User: An aspartate on a loop of my target, a bacterial peroxiredoxin family protein, is touched by three side chains of my nanobody.

The target sequence is: MSDRVSTPDNRVVVFLHSGEYDRVHQGLSIAAAATAAGRRVEVYLFWWALERFLLDRLDEPDFAGREDVADRFEARGMPTVRALLEHVRDSGLGTVAGCTGSLGALGSESKAGDSGIDVWLGWSAILQRTAGVADRFYL

The starting nanobody is: DVQLQESGGGLVQAGGSLRLSCAASGSLSDFDVVGWWRQAPGKEREFVARINRNGRTTLADSVKGRFTISIDSAENTLALQMNRLKPEDTAVYYCFALDEGAYWGQGTQVTVSS

A model of the two together, with the target as the first chain:
Amino acid sequence: MSDRVSTPDNRVVVFLHSGEYDRVHQGLSIAAAATAAGRRVEVYLFWWALERFLLDRLDEPDFAGREDVADRFEARGMPTVRALLEHVRDSGLGTVAGCTGSLGALGSESKAGDSGIDVWLGWSAILQRTAGVADRFYL
Amino acid sequence: DVQLQESGGGLVQAGGSLRLSCAASGSLSDFDVVGWWRQAPGKEREFVARINRNGRTTLADSVKGRFTISIDSAENTLALQMNRLKPEDTAVYYCFALDEGAYWGQGTQVTVSS
């Protein structure tokens, strides 16, 4: 009852499911902002978001049907998903976890070791670790 | 409860080497990430190096080729080997570990004289 607790309840948790560049970018923008505010952040990757990481497609602003947006994105020097991820990692406050169920469903186990993903967890573990986190985002 | 204790800091001349160690009260293999950051007087803290649970290491550009990070599983210690030290490396070096929480050591002073 009187234990000193680290600040896991001040964490920001971002669940990334969609593989679309704009959604992954938004999720990592939230994560980067959280680390800049001194908060611990956990990014969890599922399905198509996980696949984008496994294929290392972090510099491909592939806004389907909107090449004008992609061109403007580059021309204005907006940070890529990779740049945002690097900020999150360089803060010392951010981790990226991959879902083992999604990894299995994608058949991509051979890519797991080279992916840059920090830890592999199933949903049972993810539920236990994220219990009680107030700031959680699903994209 | 997680406790981290750094050791190995000191005064060294430019071009010299130091090896920092971090002892943890719990198994280092239970964390998602362990690593080192540093803070020079009057500056914001700066990432130095990390190891994730897969054994992949990441080092800051400013220390690549000069610093090496490793885990000694038998002794349950995290190490930072610092070679070709520069005055710019002068800082308090902190061990950190991340799981659901973030845990930081008390720090060890590294001073590199020119």

How do they fit together?

Model: That aspartate is target D118, which meets binder V33, R50 and N52. Nearby, CDR1 reaches target V119 and R129, while CDR3 and the framework cover target D90 to T95. Numbering runs sequentially along each chain, without an antibody scheme. All structures and binding effects here are computed, not measured, and may be mistaken.

User: In CDR2, R56 forms a salt bridge with target D114, hydrogen bonds to the G113 and D114 backbone, and touches G116. Does R56->M improve binding?

Model: No, predicted binding is neither better nor worse, so the parent sequence stays. Methionine keeps only the contact with target G116, which suggests that arginine's polar bonds add little overall.

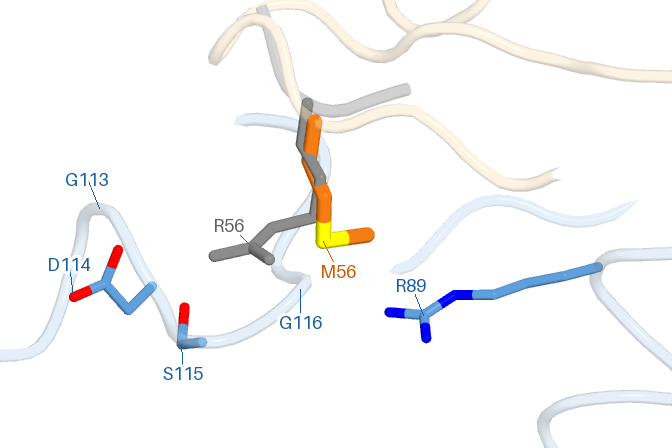
R56->M near target G113, D114 and G116, with the old side chain gray, the new one orange and target residues blue. Dashes in these pictures mark polar contacts in a single prediction; the description keeps to bonds found in a majority of the models.

User: D32 in CDR1 rests on target V119 and pairs with R129. Good or bad for binding: D32->Q?

Model: Very bad, by prediction. The mutant has no reliable docked structure. Glutamine is longer and uncharged, so losing the salt bridge to target R129 is a plausible cause.

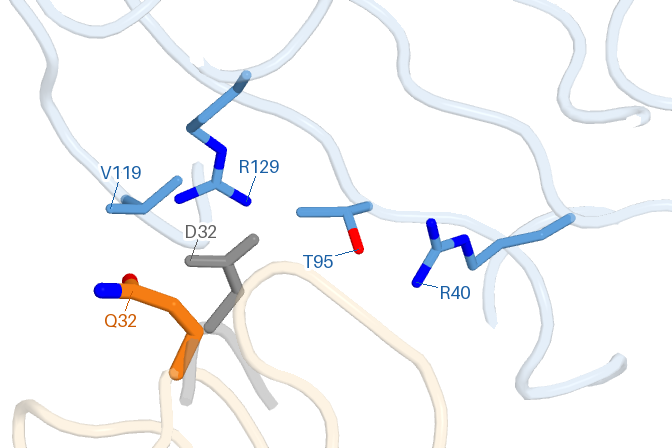
D32->Q with target V119 and R129.

User: Back to R56 and its bonds to target G113 and D114. Does R56->N hold the target more tightly?

Model: Seemingly yes, in the model, and this mutant becomes the parent sequence. Asparagine retains just a hydrogen bond to the target G113 backbone. A short amide may supply it with less flexibility to give up, though the contacts alone don't explain the gain.

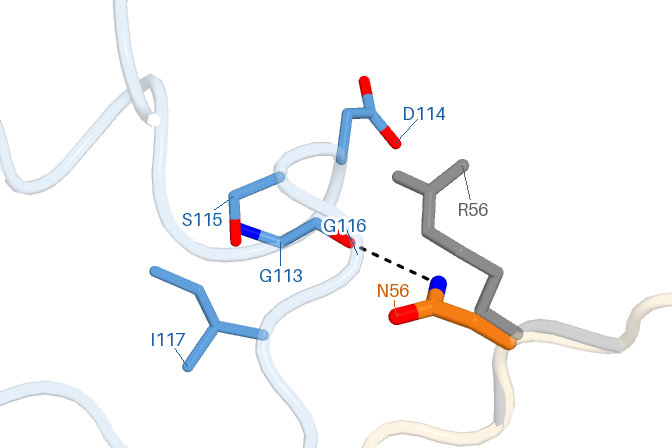
R56->N beside target G113 to I117.

User: A102 in CDR3 only grazes target V5, S6, T7, R40 and L93. Is A102->E an improvement?

Model: No, a predicted regression, and it is dropped. Glutamate forms a salt bridge with target R40, but the nanobody shifts. Its framework gains packing on target S91 to L93, while binder V33 leaves target T95 and binder R50 stops packing on target R89. The rearrangement may cost more than the bridge returns.

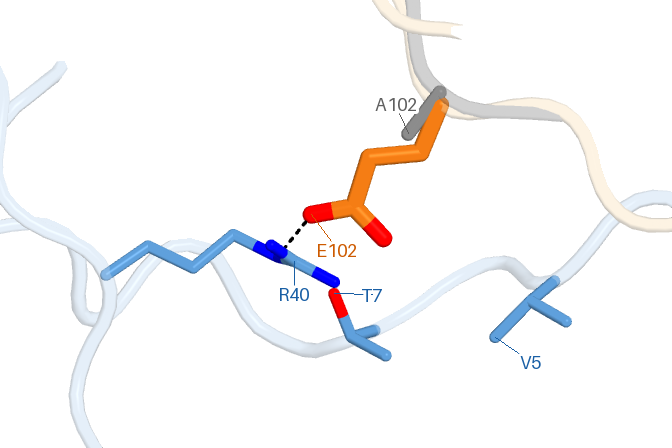
A102->E near target V5, T7 and R40, with the old binder laid onto the new pose.

User: T58 in CDR2 has no lasting contact, E100 in CDR3 lies against target R11 and R129, and A102 still skims the target. Good or bad: T58->S/E100->D/A102->E?

Model: Good, the prediction says, and all three enter the parent sequence. Binder S58 touches target R89, D100 keeps the R129 contact, and E102 bridges to R40, again with a shifted pose. Since A102->E alone fares worse, one or both companions apparently matter, but their shares can't be separated.

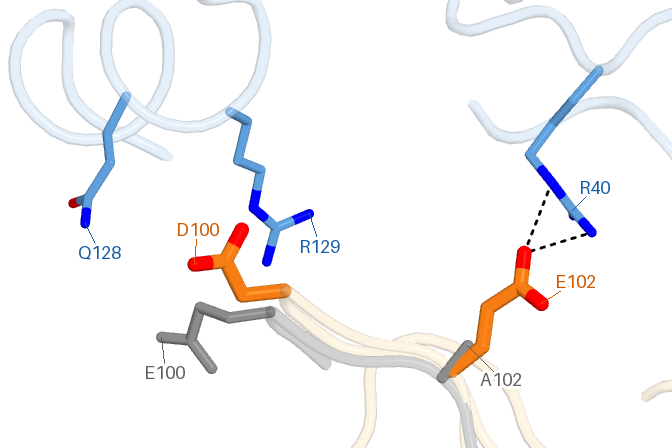
E100->D/A102->E with target R40, Q128 and R129, the old binder laid onto the new pose.

User: R53 in CDR2 now just brushes target D118 and V119. Does R53->D tighten the grip?

Model: Seemingly not; the modelled grip loosens, and R53 stays. Aspartate finds no steady partner. It puts negative charge near target D118, which is probably unwelcome.

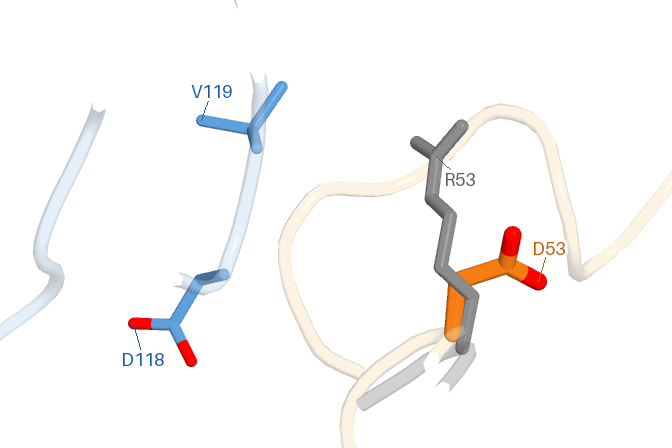
R53->D near target D118 and V119.

User: Y103 in CDR3 makes no consistent target contact. Does Y103->L improve binding?

Model: Yes, a large predicted improvement, and it is carried forward. Leucine packs against target S2 and R4. Binder Q3 also gains a hydrogen bond to the target S2 backbone, binder D99 pairs with target R4, and binder E102 bonds backbone to backbone with target V5. The smaller side chain probably lets the target's N-terminal segment settle along the nanobody.

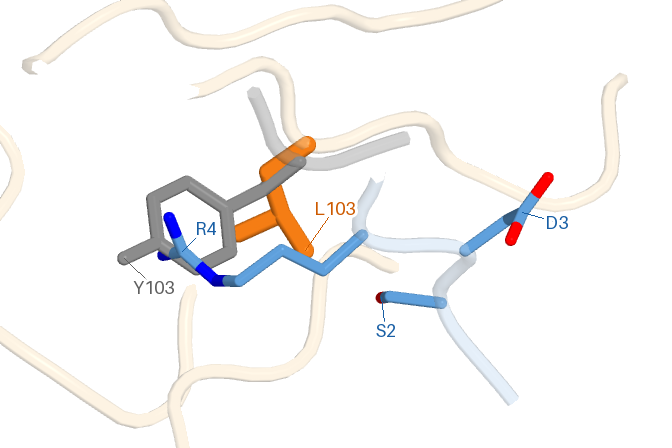
Y103->L with target S2, D3 and R4.

User: S58 sits against target R89. Good or bad: S58->R?

Model: Very bad in the prediction, so serine remains. Arginine gains salt bridges to target E86 and D90 but lies against the like-charged R89. Binder K64 also loses its bridge to target D90, and binder E102 its bridge to target R40. Repulsion and those losses may outweigh the new pairs.

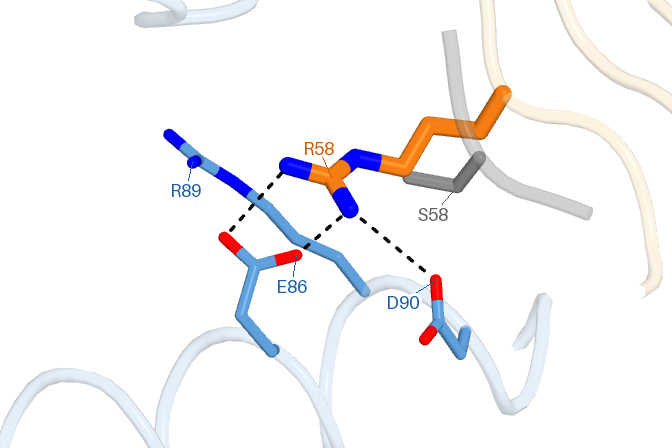
S58->R among target E86, R89 and D90.

User: F31 in CDR1 has only a glancing contact with target R4. Does F31->L hold on more tightly?

Model: Seemingly not; its predicted grip loosens sharply. Leucine has no stable contact, and the hydrogen bonds from binder Q3 and E102 to target S2 and V5 disappear. The ring may support the surface that receives the target's N-terminus.

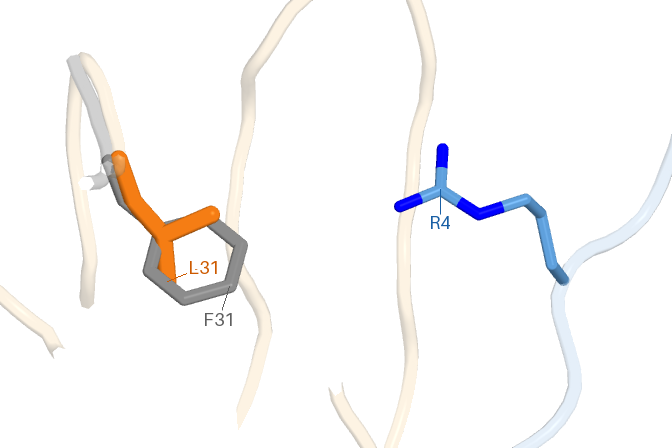
F31->L near target R4.

User: E102 packs on target V5, shares a backbone hydrogen bond with it, and pairs with R40. Is E102->L an improvement?

Model: No, a large computed regression. Leucine preserves both contacts with target V5 but cannot pair with R40, and binder D1 loses its bridge to target R4. The acid seems valuable in this parent sequence, although introducing it alone into an earlier one doesn't help.

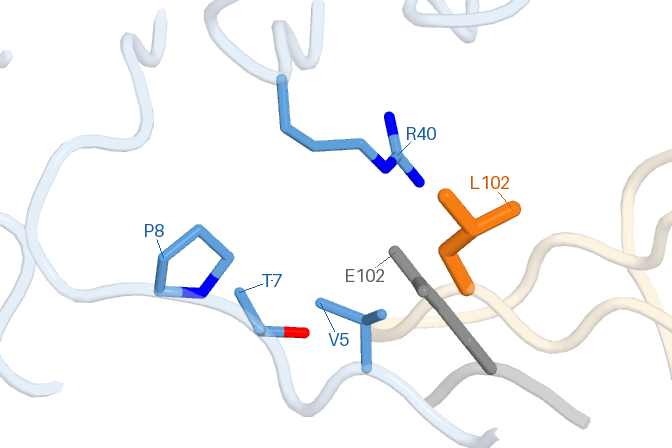
E102->L with target V5, T7, P8 and R40.

User: In CDR2, N52 hydrogen bonds to target D118, N54 touches G113, and S58 touches R89. Good or bad: N52->Y/N54->R/S58->A?

Model: Very bad, as modelled, with no dependable pose. Two bulky residues may crowd the target loop and disrupt the bond to D118, but no single substitution can be blamed.

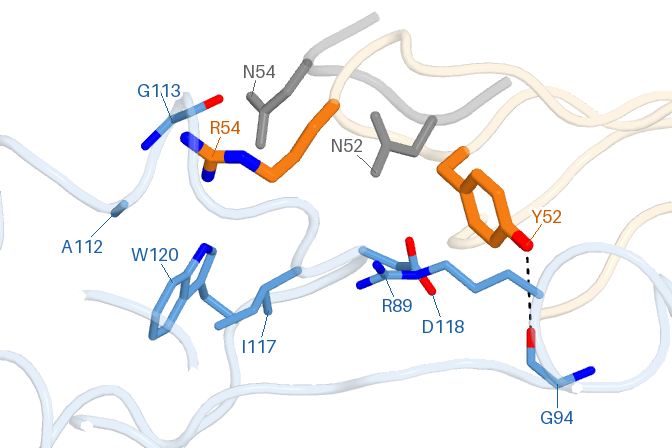
N52->Y/N54->R near target G113, I117 and D118.

User: S58 contacts target R89, D100 contacts R129, and L103 contacts S2 and R4. Does S58->A/D100->Y/L103->V grip more tightly?

Model: Seemingly not; the predicted grip is far weaker, and the parent sequence stands. No convincing complex emerges, so contacts offer no explanation. Valine might be too short to reach the target's N-terminus, but three sites change at once.

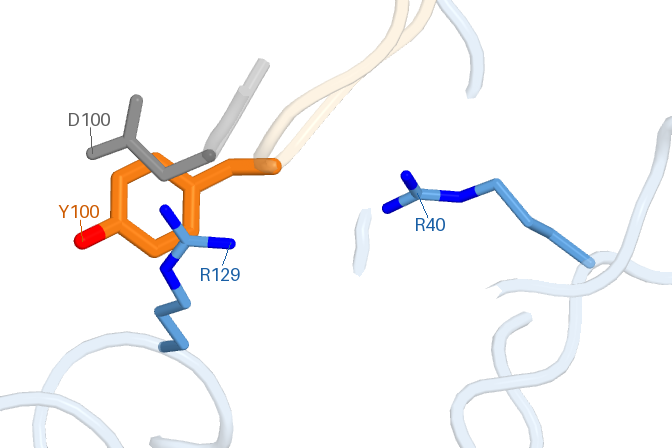
D100->Y with target R40 and R129.

User: By now N56 makes only faint contact with target R89 and G116. Does N56->F improve binding?

Model: Yes, a predicted improvement, which joins the parent sequence. Phenylalanine packs on both target residues. A flat ring can lie against an arginine and a glycine's exposed backbone, which likely helps here. Greasiness alone may not suffice, since methionine brings no gain in the starting design.

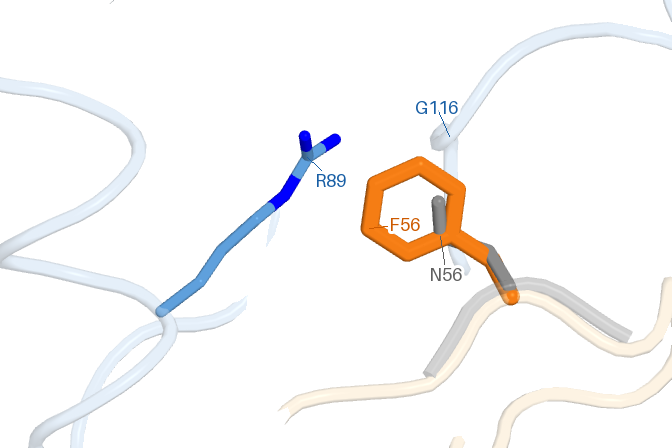
N56->F with target R89 and G116.

User: D100 leans on target R129. Good or bad: D100->Q?

Model: Neither, according to the prediction, so aspartate is kept. Glutamine also leans on target R129, while binder E102 loses its packing on target V5. Negative charge appears optional at position 100.

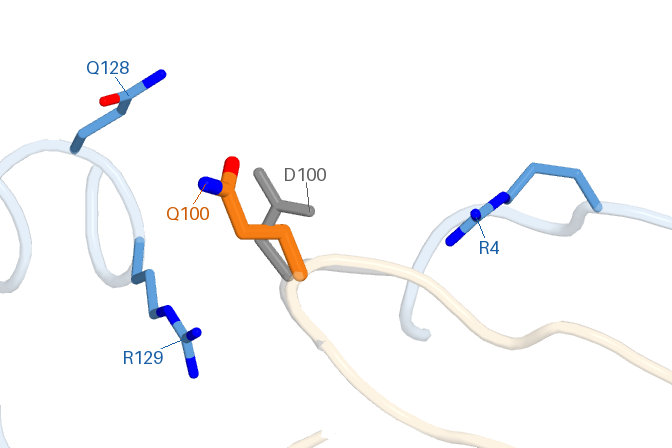
D100->Q near target R4, Q128 and R129.

User: D32 touches target V119 and bridges to R129, L98 in CDR3 skims T7, R40 and T95, and L103 packs on S2 and R4. Does D32->F/L98->P/L103->I hold on more tightly?

Model: Seemingly not; the computed grip loosens greatly. Phenylalanine touches target V119 and R129 without a salt bridge, though binder D100 picks one up. Proline just grazes target R40, isoleucine hardly reaches R4, and binder Q3 and D99 lose their bonds to the target's N-terminus. Any of the three could be responsible.

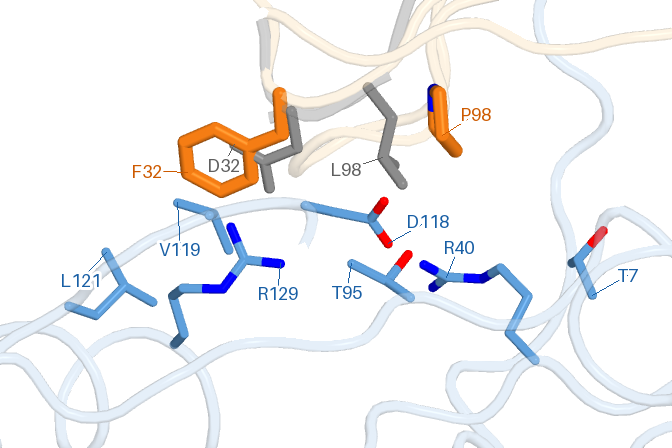
D32->F/L98->P with target R40, T95, V119 and R129.

User: F96, at the base of CDR3, scarcely touches target R40. Is F96->L an improvement?

Model: No, a large predicted regression. Leucine makes no lasting contact, and binder S58 and E102 stop packing on target R89 and V5. So little direct contact hardly explains the drop; the ring may help hold CDR3 in shape.

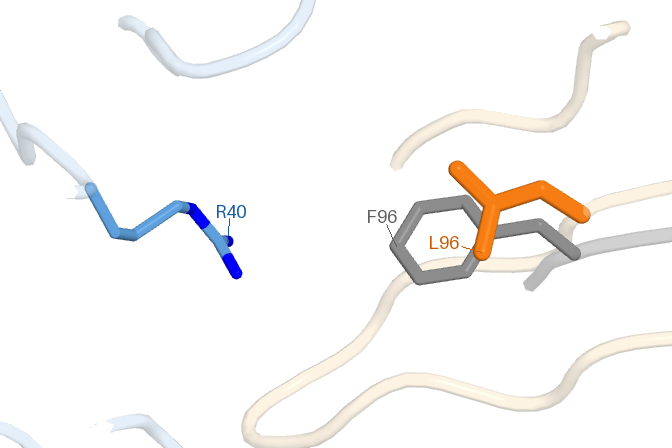
F96->L near target R40.

User: N52 bonds to target D118, N54 rests on G113, and D100 on R129. Good or bad: N52->F/N54->I/D100->L?

Model: Very bad, by prediction, and no trustworthy pose results. Phenylalanine's ring cannot replace the hydrogen bond to target D118. That fits the earlier mutant with tyrosine here, though neither isolates position 52.

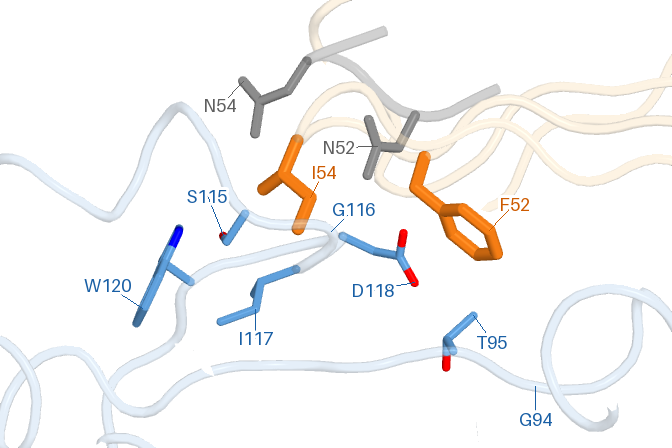
N52->F/N54->I near target G116, I117 and D118, with the mutant laid onto the earlier design's pose.

User: Which design comes out best?

Model: The one carrying R56->F/T58->S/E100->D/A102->E/Y103->L. It has a confidently modelled interface and is predicted to bind far better than the start.

Its sequence is: DVQLQESGGGLVQAGGSLRLSCAASGSLSDFDVVGWWRQAPGKEREFVARINRNGFTSLADSVKGRFTISIDSAENTLALQMNRLKPEDTAVYYCFALDDGELWGQGTQVTVSS

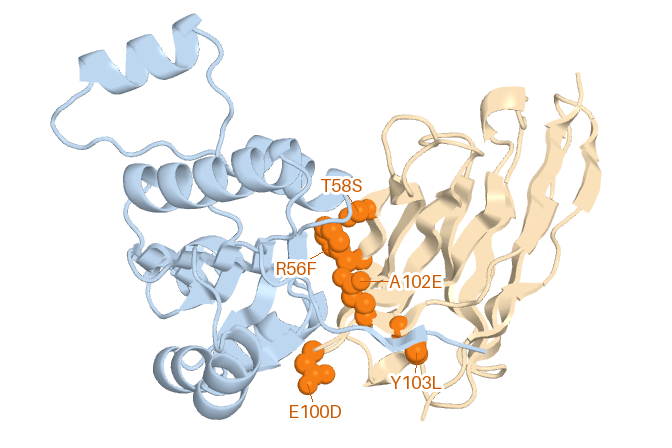
The whole final complex, with the target pale blue, the binder pale orange and side chains that differ from the start as orange spheres.

User: What does this target want from a binder?

Model: The predictions favor acids facing its arginines: binder D32 at target R129 and, in the final setting, E102 at R40, with D1 and D99 at R4. Position 100 accepts either aspartate or glutamine. Target D118 is held by binder R50 and N52, with R53 bonding to its backbone.

For packing, they favor leucine at binder position 103, where the target's N-terminus lies alongside, an aromatic ring at 56 against target R89 and G116, and a small serine at 58. Framework W37 and F47 cover target D90 to L93. Binder F31 and F96 are worth keeping despite their scant direct contact.

They argue against removing the charge at binder position 32 or 102, placing an acid at 53 near target D118, and placing arginine at 58 beside target R89. Enlarging binder N52 and N54 together also looks risky, though that evidence comes only from combined substitutions.